Q: What are the two sequences?

A: The target is a ribbon-helix-helix domain-containing protein from Alphaproteobacteria: MNVKRSLSLAGHRTSLALEPEFWTAAESLAGQRGQSLAAFVLDIDRTRGARNLASAVRVAVLADLTAPQRAVSSS

The starting antibody Fv is: VH: EVQLQQSGAELARPGASVKLSCKASGYTFTDFYIQWVKQRPGQGLEWIGAIDADTGKTRYIQNFKGKATLTADKSSSTAYMQLSSLASEDSAVYYCARKGPGSRNYGMAYWGQGTSVTVSS VL: DIVMTQSPASLSMAIGEKVTIRCITSTDIPGSLNWYQQKPGEPPKLLISETSKRLPGVPSRFSSSGYGTDFVFTIENMLSEDVADYYCLQLYRFLRTFGGGTKLEIK

The predicted pose of the binder on its target:
């Protein structure tokens, strides 16, 4: 079930609905990066192109969880 | 240009409290956590905790729970750390720091100049 | 909390020699390790992020690699300006932890 949250993105209120698991993962990823959840979502909003925002956030979370650079050897 | 300007040196007696400041400029203050680091004279670095400047949410390493209290004032773009019940082991330089540029996890790349706290009887 | 075991605690090297510093972590931290340099009276300076990514302006003689729990920082051809303290930092967990540090000196 999706959970709706209101975020301030560049001074404007935006509503976003995600599953609770994705909210938890997004908050964890934002905090791990040292940025607010709103700033994390804004970065995604600015770079998502044609993808809807909810999908872009889910993909960003998925990409982080599966990224090989978390376990990189020297190149 | 991102800058973190810390308050001046503090002299305090045991049992007192001090409040250190970290004024941010050159970016949107609420976009980033402010992290705090302790360094005793001649010793290594200790990560204390961080505050989400947007929500005020704080997290601390266990050793600093009850010792350090982090706050932030959005209107002045300033983060604060209060140290309570001061003892000699609290004598140290304290740094505030922010993550590096971009969306990647670059860790602490922008640092304040440090605030020296000296606790003496 | 993730425990970071950094070795050696101190190291004396001649100019031109290869410096090797190790950081062993108490749990797997895929890619989330930074290296810092600190000179007296200065805040720490971030040299390498994400295990092996040098920040702009950091000389190519500095490098790092590692996988899982075992990470290595290397200075090829040590110069006198490399005399400093060096720290690893894990940021895989929200609660960051530093290694104990390595004091690097000229022999």
């Amino acid at each position: 079930m999706n959970v709706k949250r209101s975020l301030s993105l560049a001074g404007h209120r935006t509503s976003l609905a995600l599953e609770p698991e994705f909210w938890t993962a997004a908050e964890s990823l934002a905090g791990q990066r040292g940025q607010s959840l709103a700033a994390f979502v804004l970065d995604i909003d600015r770079t998502r192109g044609a993808r809807n925002l909810a999908s872009a956030v889910r993909v960003a979370v998925l990409a982080d969880l599966t990224a090989p650079q978390r376990a990189v050897s020297s190149s | 240009e991102v800058q973190l300007q810390q308050s001046g040196a503090e002299l305090a007696r045991p049992g007192a409290s001090v409040k250190l400041s970290c004024k941010a400029s050159g970016y949107t203050f609420t976009d980033f956590y402010i992290q705090w680091v302790k360094q005793r004279p001649g010793q290594g670095l200790e990560w204390i905790g961080a505050i989400d400047a947007d929500t005020g949410k704080t997290r601390y390493i266990q050793n600093f729970k009850g010792k350090a209290t982090l706050t932030a004032d959005k209107s002045s773009s300033t983060a604060y750390m209060q140290l309570s019940s001061l003892a000699s082991e609290d004598s140290a330089v304290y740094y505030c720091a922010r993550k590096g540029p971009g969306s990647r996890n670059y860790g602490m790349a922008y640092w304040g100049q440090g605030t020296s706290v000296t606790v003496s009887s | 909390d993730i425990v970071m075991t950094q070795s050696p605690a101190s190291l004396s090297m001649a100019i031109g020699e290869k410096v090797t510093i190790r950081c062993i972590t108490s749990t797997d931290i895929p890619g989330s390790l930074n290296w810092y340099q600190q000179k007296p009276g200065e805040p720490p300076k971030l040299l390498i992020s994400e295990t092996s990514k040098r920040l702009p302006g950091v000389p190519s003689r500095f490098s790092s690699s590692g996988y899982g729990t075992d990470f290595v920082f290397t200075i090829e051809n040590m110069l006198s300006e490399d005399v400093a303290d060096y720290y690893c930092l894990q940021l895989y967990r929200f609660l960051r932890t530093f290694g104990g540090g390595t004091k690097l000196e000229i022999k």

Q: Where do they meet?

A: Mainly at the target's helical G31, Q32 and R33, the loop G34 to S36, and A39, with a further contact at A71. Antibody residues carry H: or L: for heavy or light chain, target residues have no prefix, and numbering is sequential along each chain. However plausible, all structures and binding effects here are computed, not measured.

Q: Suppose H:R104->K + L:R96->L were present. Would this be a poorer binder?

A: Yes, far poorer in the prediction, with no reliable pose. H:R104 in CDR-H3 has no stable contact, but L:R96 in CDR-L3 hydrogen-bonds to the Q32 backbone, which a leucine side chain cannot do. The start remains the parent sequence.

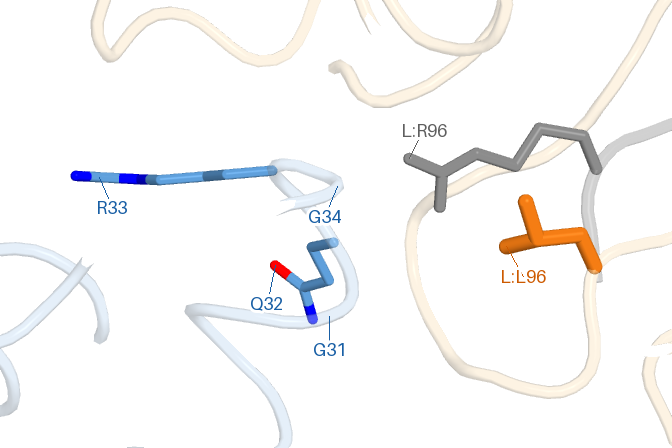
L:R96->L near Q32 and R33, with the old side chain gray, the new one orange and target residues blue. These views use one predicted model apiece and draw its polar contacts as dashes; the text goes by what most predictions agree on, which may be fewer bonds.

Q: Is H:F32->D + L:L91->S worth pursuing?

A: No, predicted binding is far worse, and the pose is uncertain. H:F32 in CDR-H1 lies against Q35, while L:L91 only grazes Q32. Both changes trade hydrophobic bulk for small polar groups, perhaps undermining the packing.

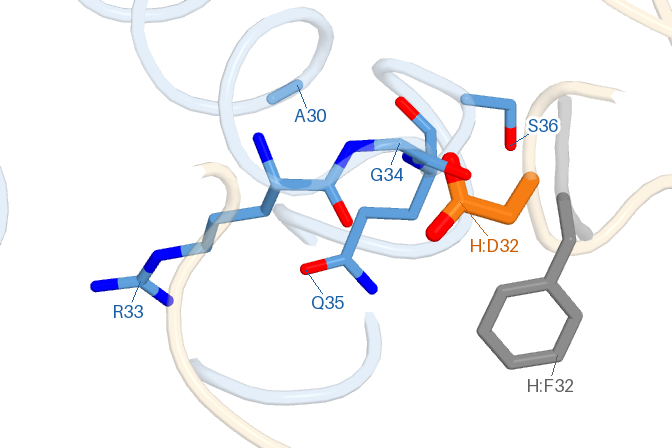
H:F32->D near G34, Q35 and S36, overlaid on the parent's pose.

Q: Does H:D31->L + L:G31->S outperform the parent sequence?

A: Yes, it is predicted to, and it becomes the parent sequence. H:L31 keeps the aspartate's backbone pairing with S36 and its packing on A39, and adds another backbone hydrogen bond to S36. Leucine plausibly suits the nonpolar A39 better. In CDR-L1, L:S31 loses the glycine's faint contact with Q69 and R70. Packing of H:D54 on S36 and L:R96 on Q32 also goes.

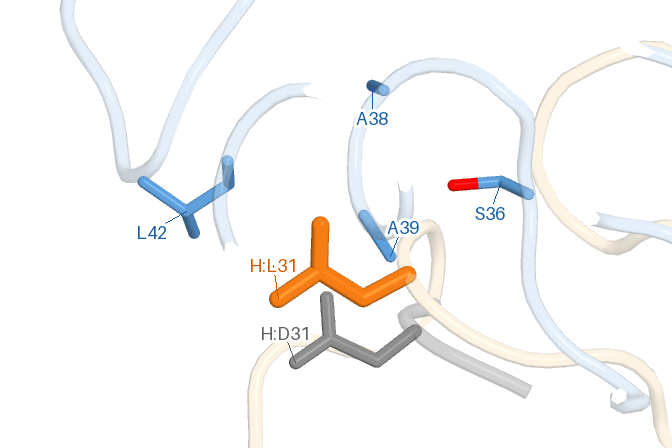
H:D31->L beside S36, A39 and L42.

Q: Briefly: H:S103->P + L:R96->H and binding?

A: Severely impaired, by prediction, with no dependable pose. H:S103 rests against D43, and proline may distort its loop. Histidine may be too short to reach the Q32 backbone as L:R96 does.

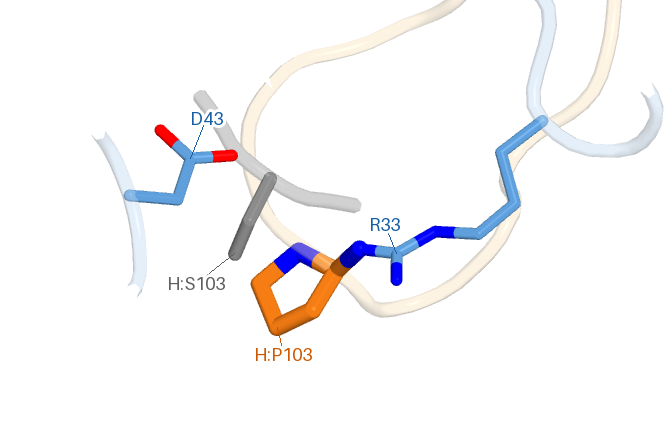
H:S103->P near R33 and D43.

Q: Which way does affinity move with H:L31->A + H:K99->D + L:F94->N + L:R96->F?

A: Sharply downward in the model, and the pose is unresolved. The changes shrink the side chain on A39, reverse a charge against R33 and G34, remove the ring on G31 and take away the hydrogen-bond donor to Q32. Any could contribute.

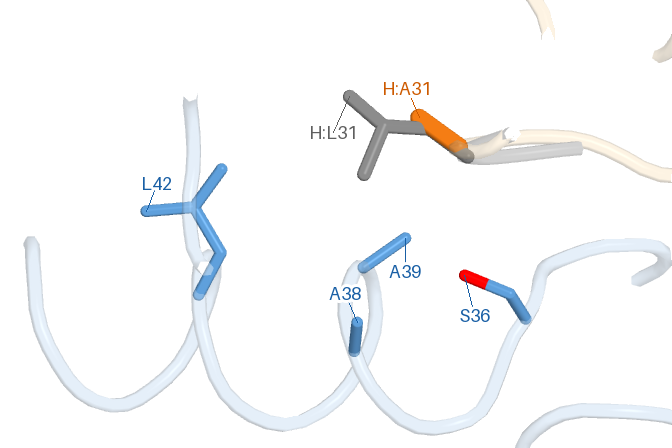
H:L31->A near S36 and A39, overlaid on the parent's pose.

Q: Suppose H:Y33->S + H:S103->R were present. Would binding suffer?

A: Yes, it is expected to suffer greatly, with no credible pose. H:Y33 covers G31, G34 and Q35 and pairs with the G34 backbone. Glycines leave room for a ring to lie close, which serine cannot imitate. Arginine might pair with D43, but nothing shows that it does.

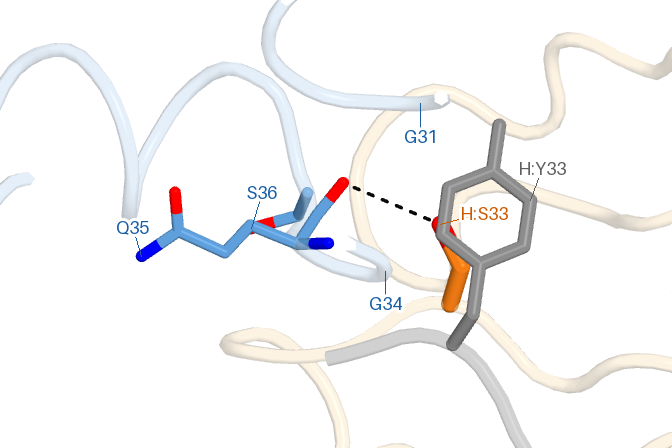
H:Y33->S beside G31, G34 and Q35.

Q: Is H:L31->I + H:K99->L + H:N105->S + L:L91->A worth pursuing?

A: No, computed binding is far worse, without a trustworthy pose. H:N105 and L:L91 have little or no target contact. Branching near the backbone could disturb how H:31 meets S36, and leucine lacks the reach and charge of H:K99 beside R33 and G34.

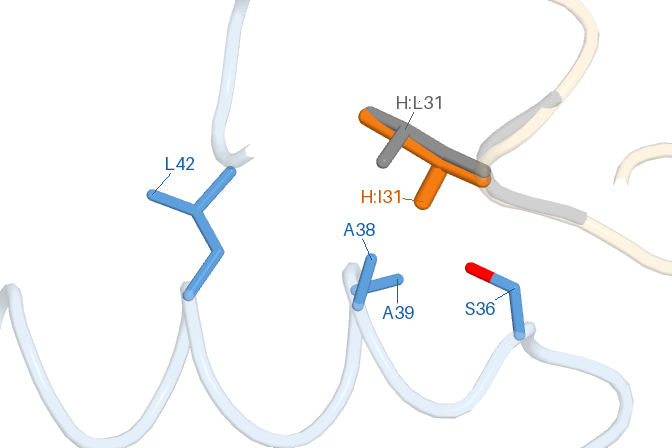
H:L31->I near S36 and A39, overlaid on the parent's pose.

Q: Does H:F32->H + L:P30->Y + L:L91->H + L:R96->Q outperform the parent sequence?

A: No, it falls far short in the prediction, and its placement is unclear. L:L91 makes no lasting contact, but the other changes alter the packing on Q35, the proline against Q69 and the donor to Q32. Their effects cannot be separated.

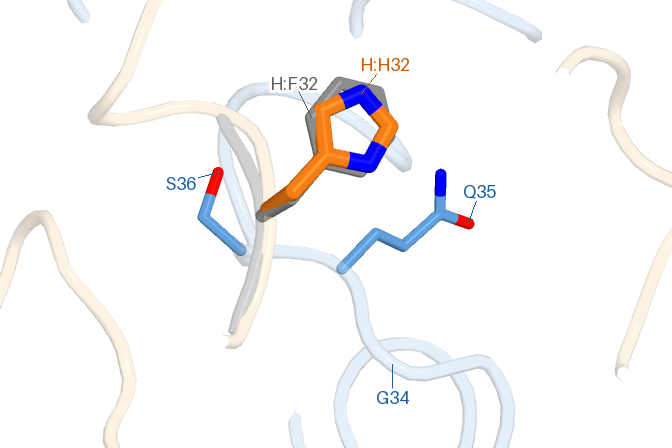
H:F32->H near Q35, overlaid on the parent's pose.

Q: Briefly: H:D52->Y + L:R96->Q and binding?

A: Heavily impaired in the model, again without a reliable pose. H:D52 in CDR-H2 sits against S36, where tyrosine may crowd. Glutamine can donate hydrogen bonds, but is shorter than L:R96 and uncharged.

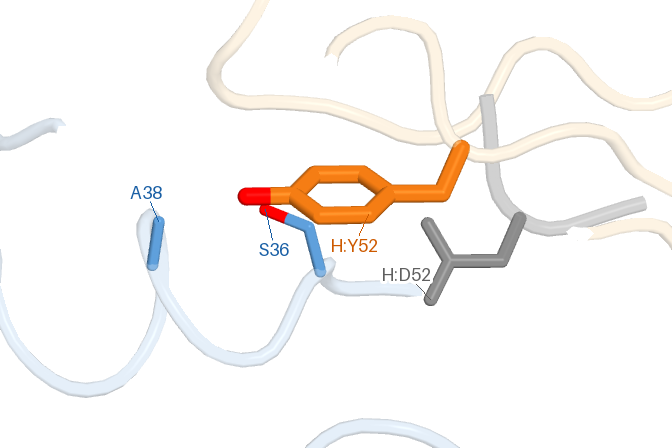
H:D52->Y near S36 and A38.

Q: Which way does affinity move with H:L31->Q + L:R96->K?

A: Steeply downward, as predicted. Both new residues keep the old contacts, with S36 and A39 and with Q32 respectively. However, the pose shifts, and H:T30 and H:D52 lose hold of S36. Preserving local bonds apparently does not guarantee the wider fit.

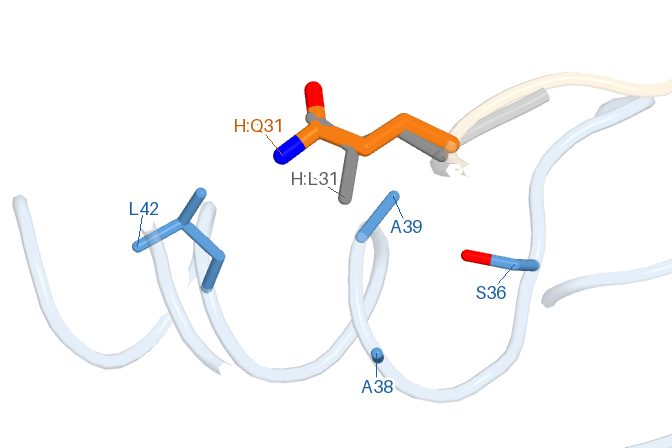
H:L31->Q beside S36 and A39.

Q: Suppose H:N105->L + L:Y92->L were present. Would this be a poorer binder?

A: Yes, it is predicted to be poorer. H:105 loses its faint contact with Q32 and R33, while L:92 exchanges packing on S73 for a backbone hydrogen bond to Q32. These contacts do not clearly explain the decline.

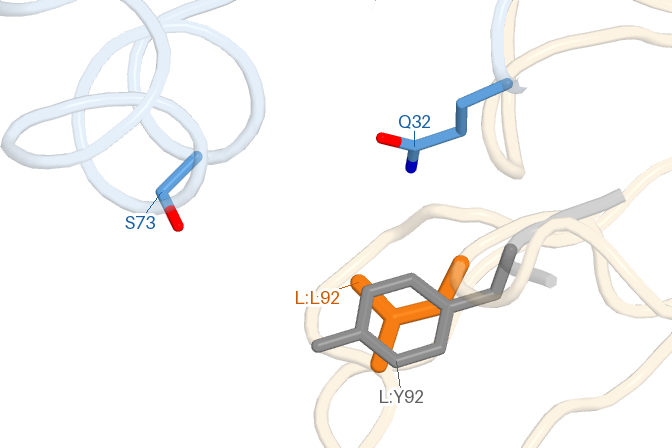
L:Y92->L near Q32 and S73.

Q: Is H:L31->I + H:K99->Y + H:G102->P + L:P30->R worth pursuing?

A: No, modelled binding is far worse, and no convincing pose emerges. The residues against A39, R33 and Q69 all change together. H:G102 has no stable contact, but proline there could reshape CDR-H3.

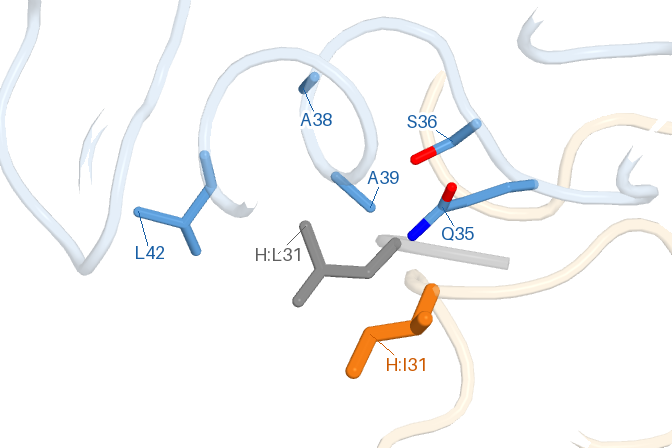
H:L31->I near Q35, S36 and A39.

Q: Does L:D28->L + L:P30->R outperform the parent sequence?

A: Yes, in the prediction, and it is the new parent sequence. Where proline only packed on Q69, L:R30 adds a salt bridge to D64, hydrogen bonds to the backbones of D64, A67, P68 and Q69, and packing on A67. Its long, positive side chain suits an acid beside exposed carbonyls. L:28 now rests on Q69, although H:D52 leaves S36. The previous candidate also had this arginine, so its other changes may have masked a benefit.

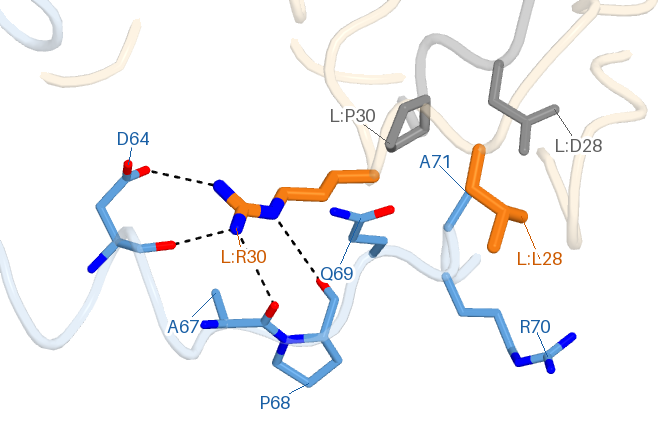
L:P30->R + L:D28->L beside D64, A67, P68 and Q69.

Q: Briefly: L:R30->P + L:S31->G and binding?

A: Predicted binding weakens. Proline retains only packing on Q69, losing the salt bridge and hydrogen bonds, and L:31 loses slight contact with A71 and V72. With L:L28 still present, this points to the arginine, though the serine may contribute.

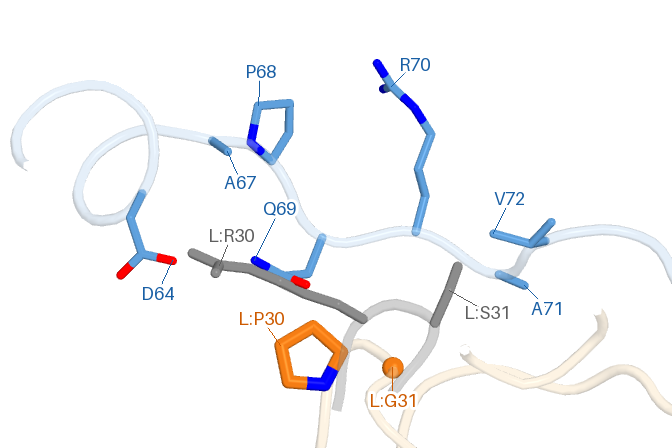
L:R30->P + L:S31->G near D64, Q69, A71 and V72.

Q: Which way does affinity move with H:Y106->W + L:S52->T + L:Y92->R + L:F94->A?

A: Upward in the model, making this the parent sequence. H:W106 still packs on R33, without the tyrosine's hydrogen bond. L:R92 hydrogen-bonds to Q32, replacing the tyrosine's backbone bond there and its bond to Q69. L:A94 only brushes G31 and Q32, and L:52 stays out of contact. The pose shifts: H:D54 regains S36, L:L28 reaches R70, and framework L:Y67 bonds to the P68 backbone. That wider fit may explain the gain.

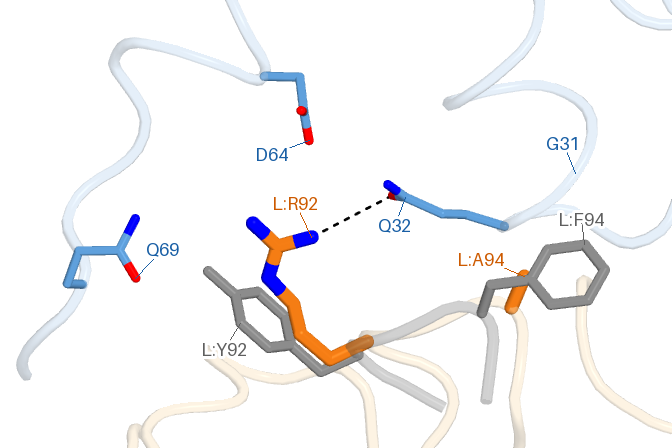
L:Y92->R + L:F94->A near G31, Q32 and Q69.

Q: Suppose H:L31->D + L:S31->N were present. Would binding suffer?

A: Yes, predicted binding drops greatly. H:D31 keeps the contacts with S36 and A39, and L:31 still makes none that last, yet L:Y67 loses P68 and R70. A charge beside A39 may be costly, or asparagine may unsettle the light chain's fit.

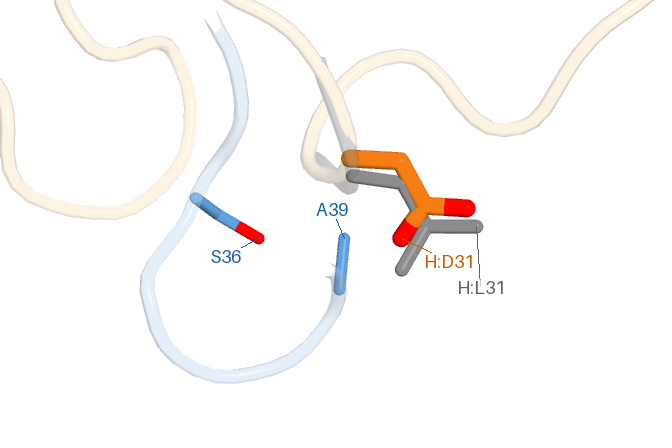
H:L31->D beside S36 and A39.

Q: Which design is best overall?

A: The one carrying H:D31->L + H:Y106->W + L:D28->L + L:P30->R + L:G31->S + L:S52->T + L:Y92->R + L:F94->A. It has a confidently modelled interface and is predicted to bind far better than the start: VH: EVQLQQSGAELARPGASVKLSCKASGYTFTLFYIQWVKQRPGQGLEWIGAIDADTGKTRYIQNFKGKATLTADKSSSTAYMQLSSLASEDSAVYYCARKGPGSRNWGMAYWGQGTSVTVSS VL: DIVMTQSPASLSMAIGEKVTIRCITSTLIRSSLNWYQQKPGEPPKLLISETTKRLPGVPSRFSSSGYGTDFVFTIENMLSEDVADYYCLQLRRALRTFGGGTKLEIK

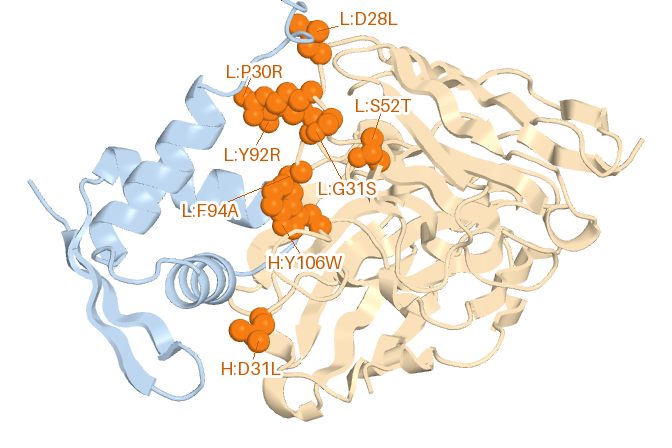
The final complex, with the target pale blue, the binder pale orange and changed side chains as orange spheres.

Q: What does this target want from a binder?

A: The predictions favor backbone hydrogen bonds from H:30, H:31 and H:33 to S36 and G34, with leucine at H:31 against A39. They favor aromatics at H:32, H:33 and H:106 over the stretch from G31 to Q35, serine at H:103 beside D43, and arginines at L:92 and L:96 bonding to Q32. At the other patch, they favor arginine at L:30 for D64, with L:L28 and L:Y67 packing along the loop from P68 to A71.

They disfavor replacing L:R96, even with lysine, replacing H:K99, stripping the CDR-H1 rings, polar side chains at H:31 and new prolines in CDR-H3. Every candidate combines changes, so these preferences remain inferences.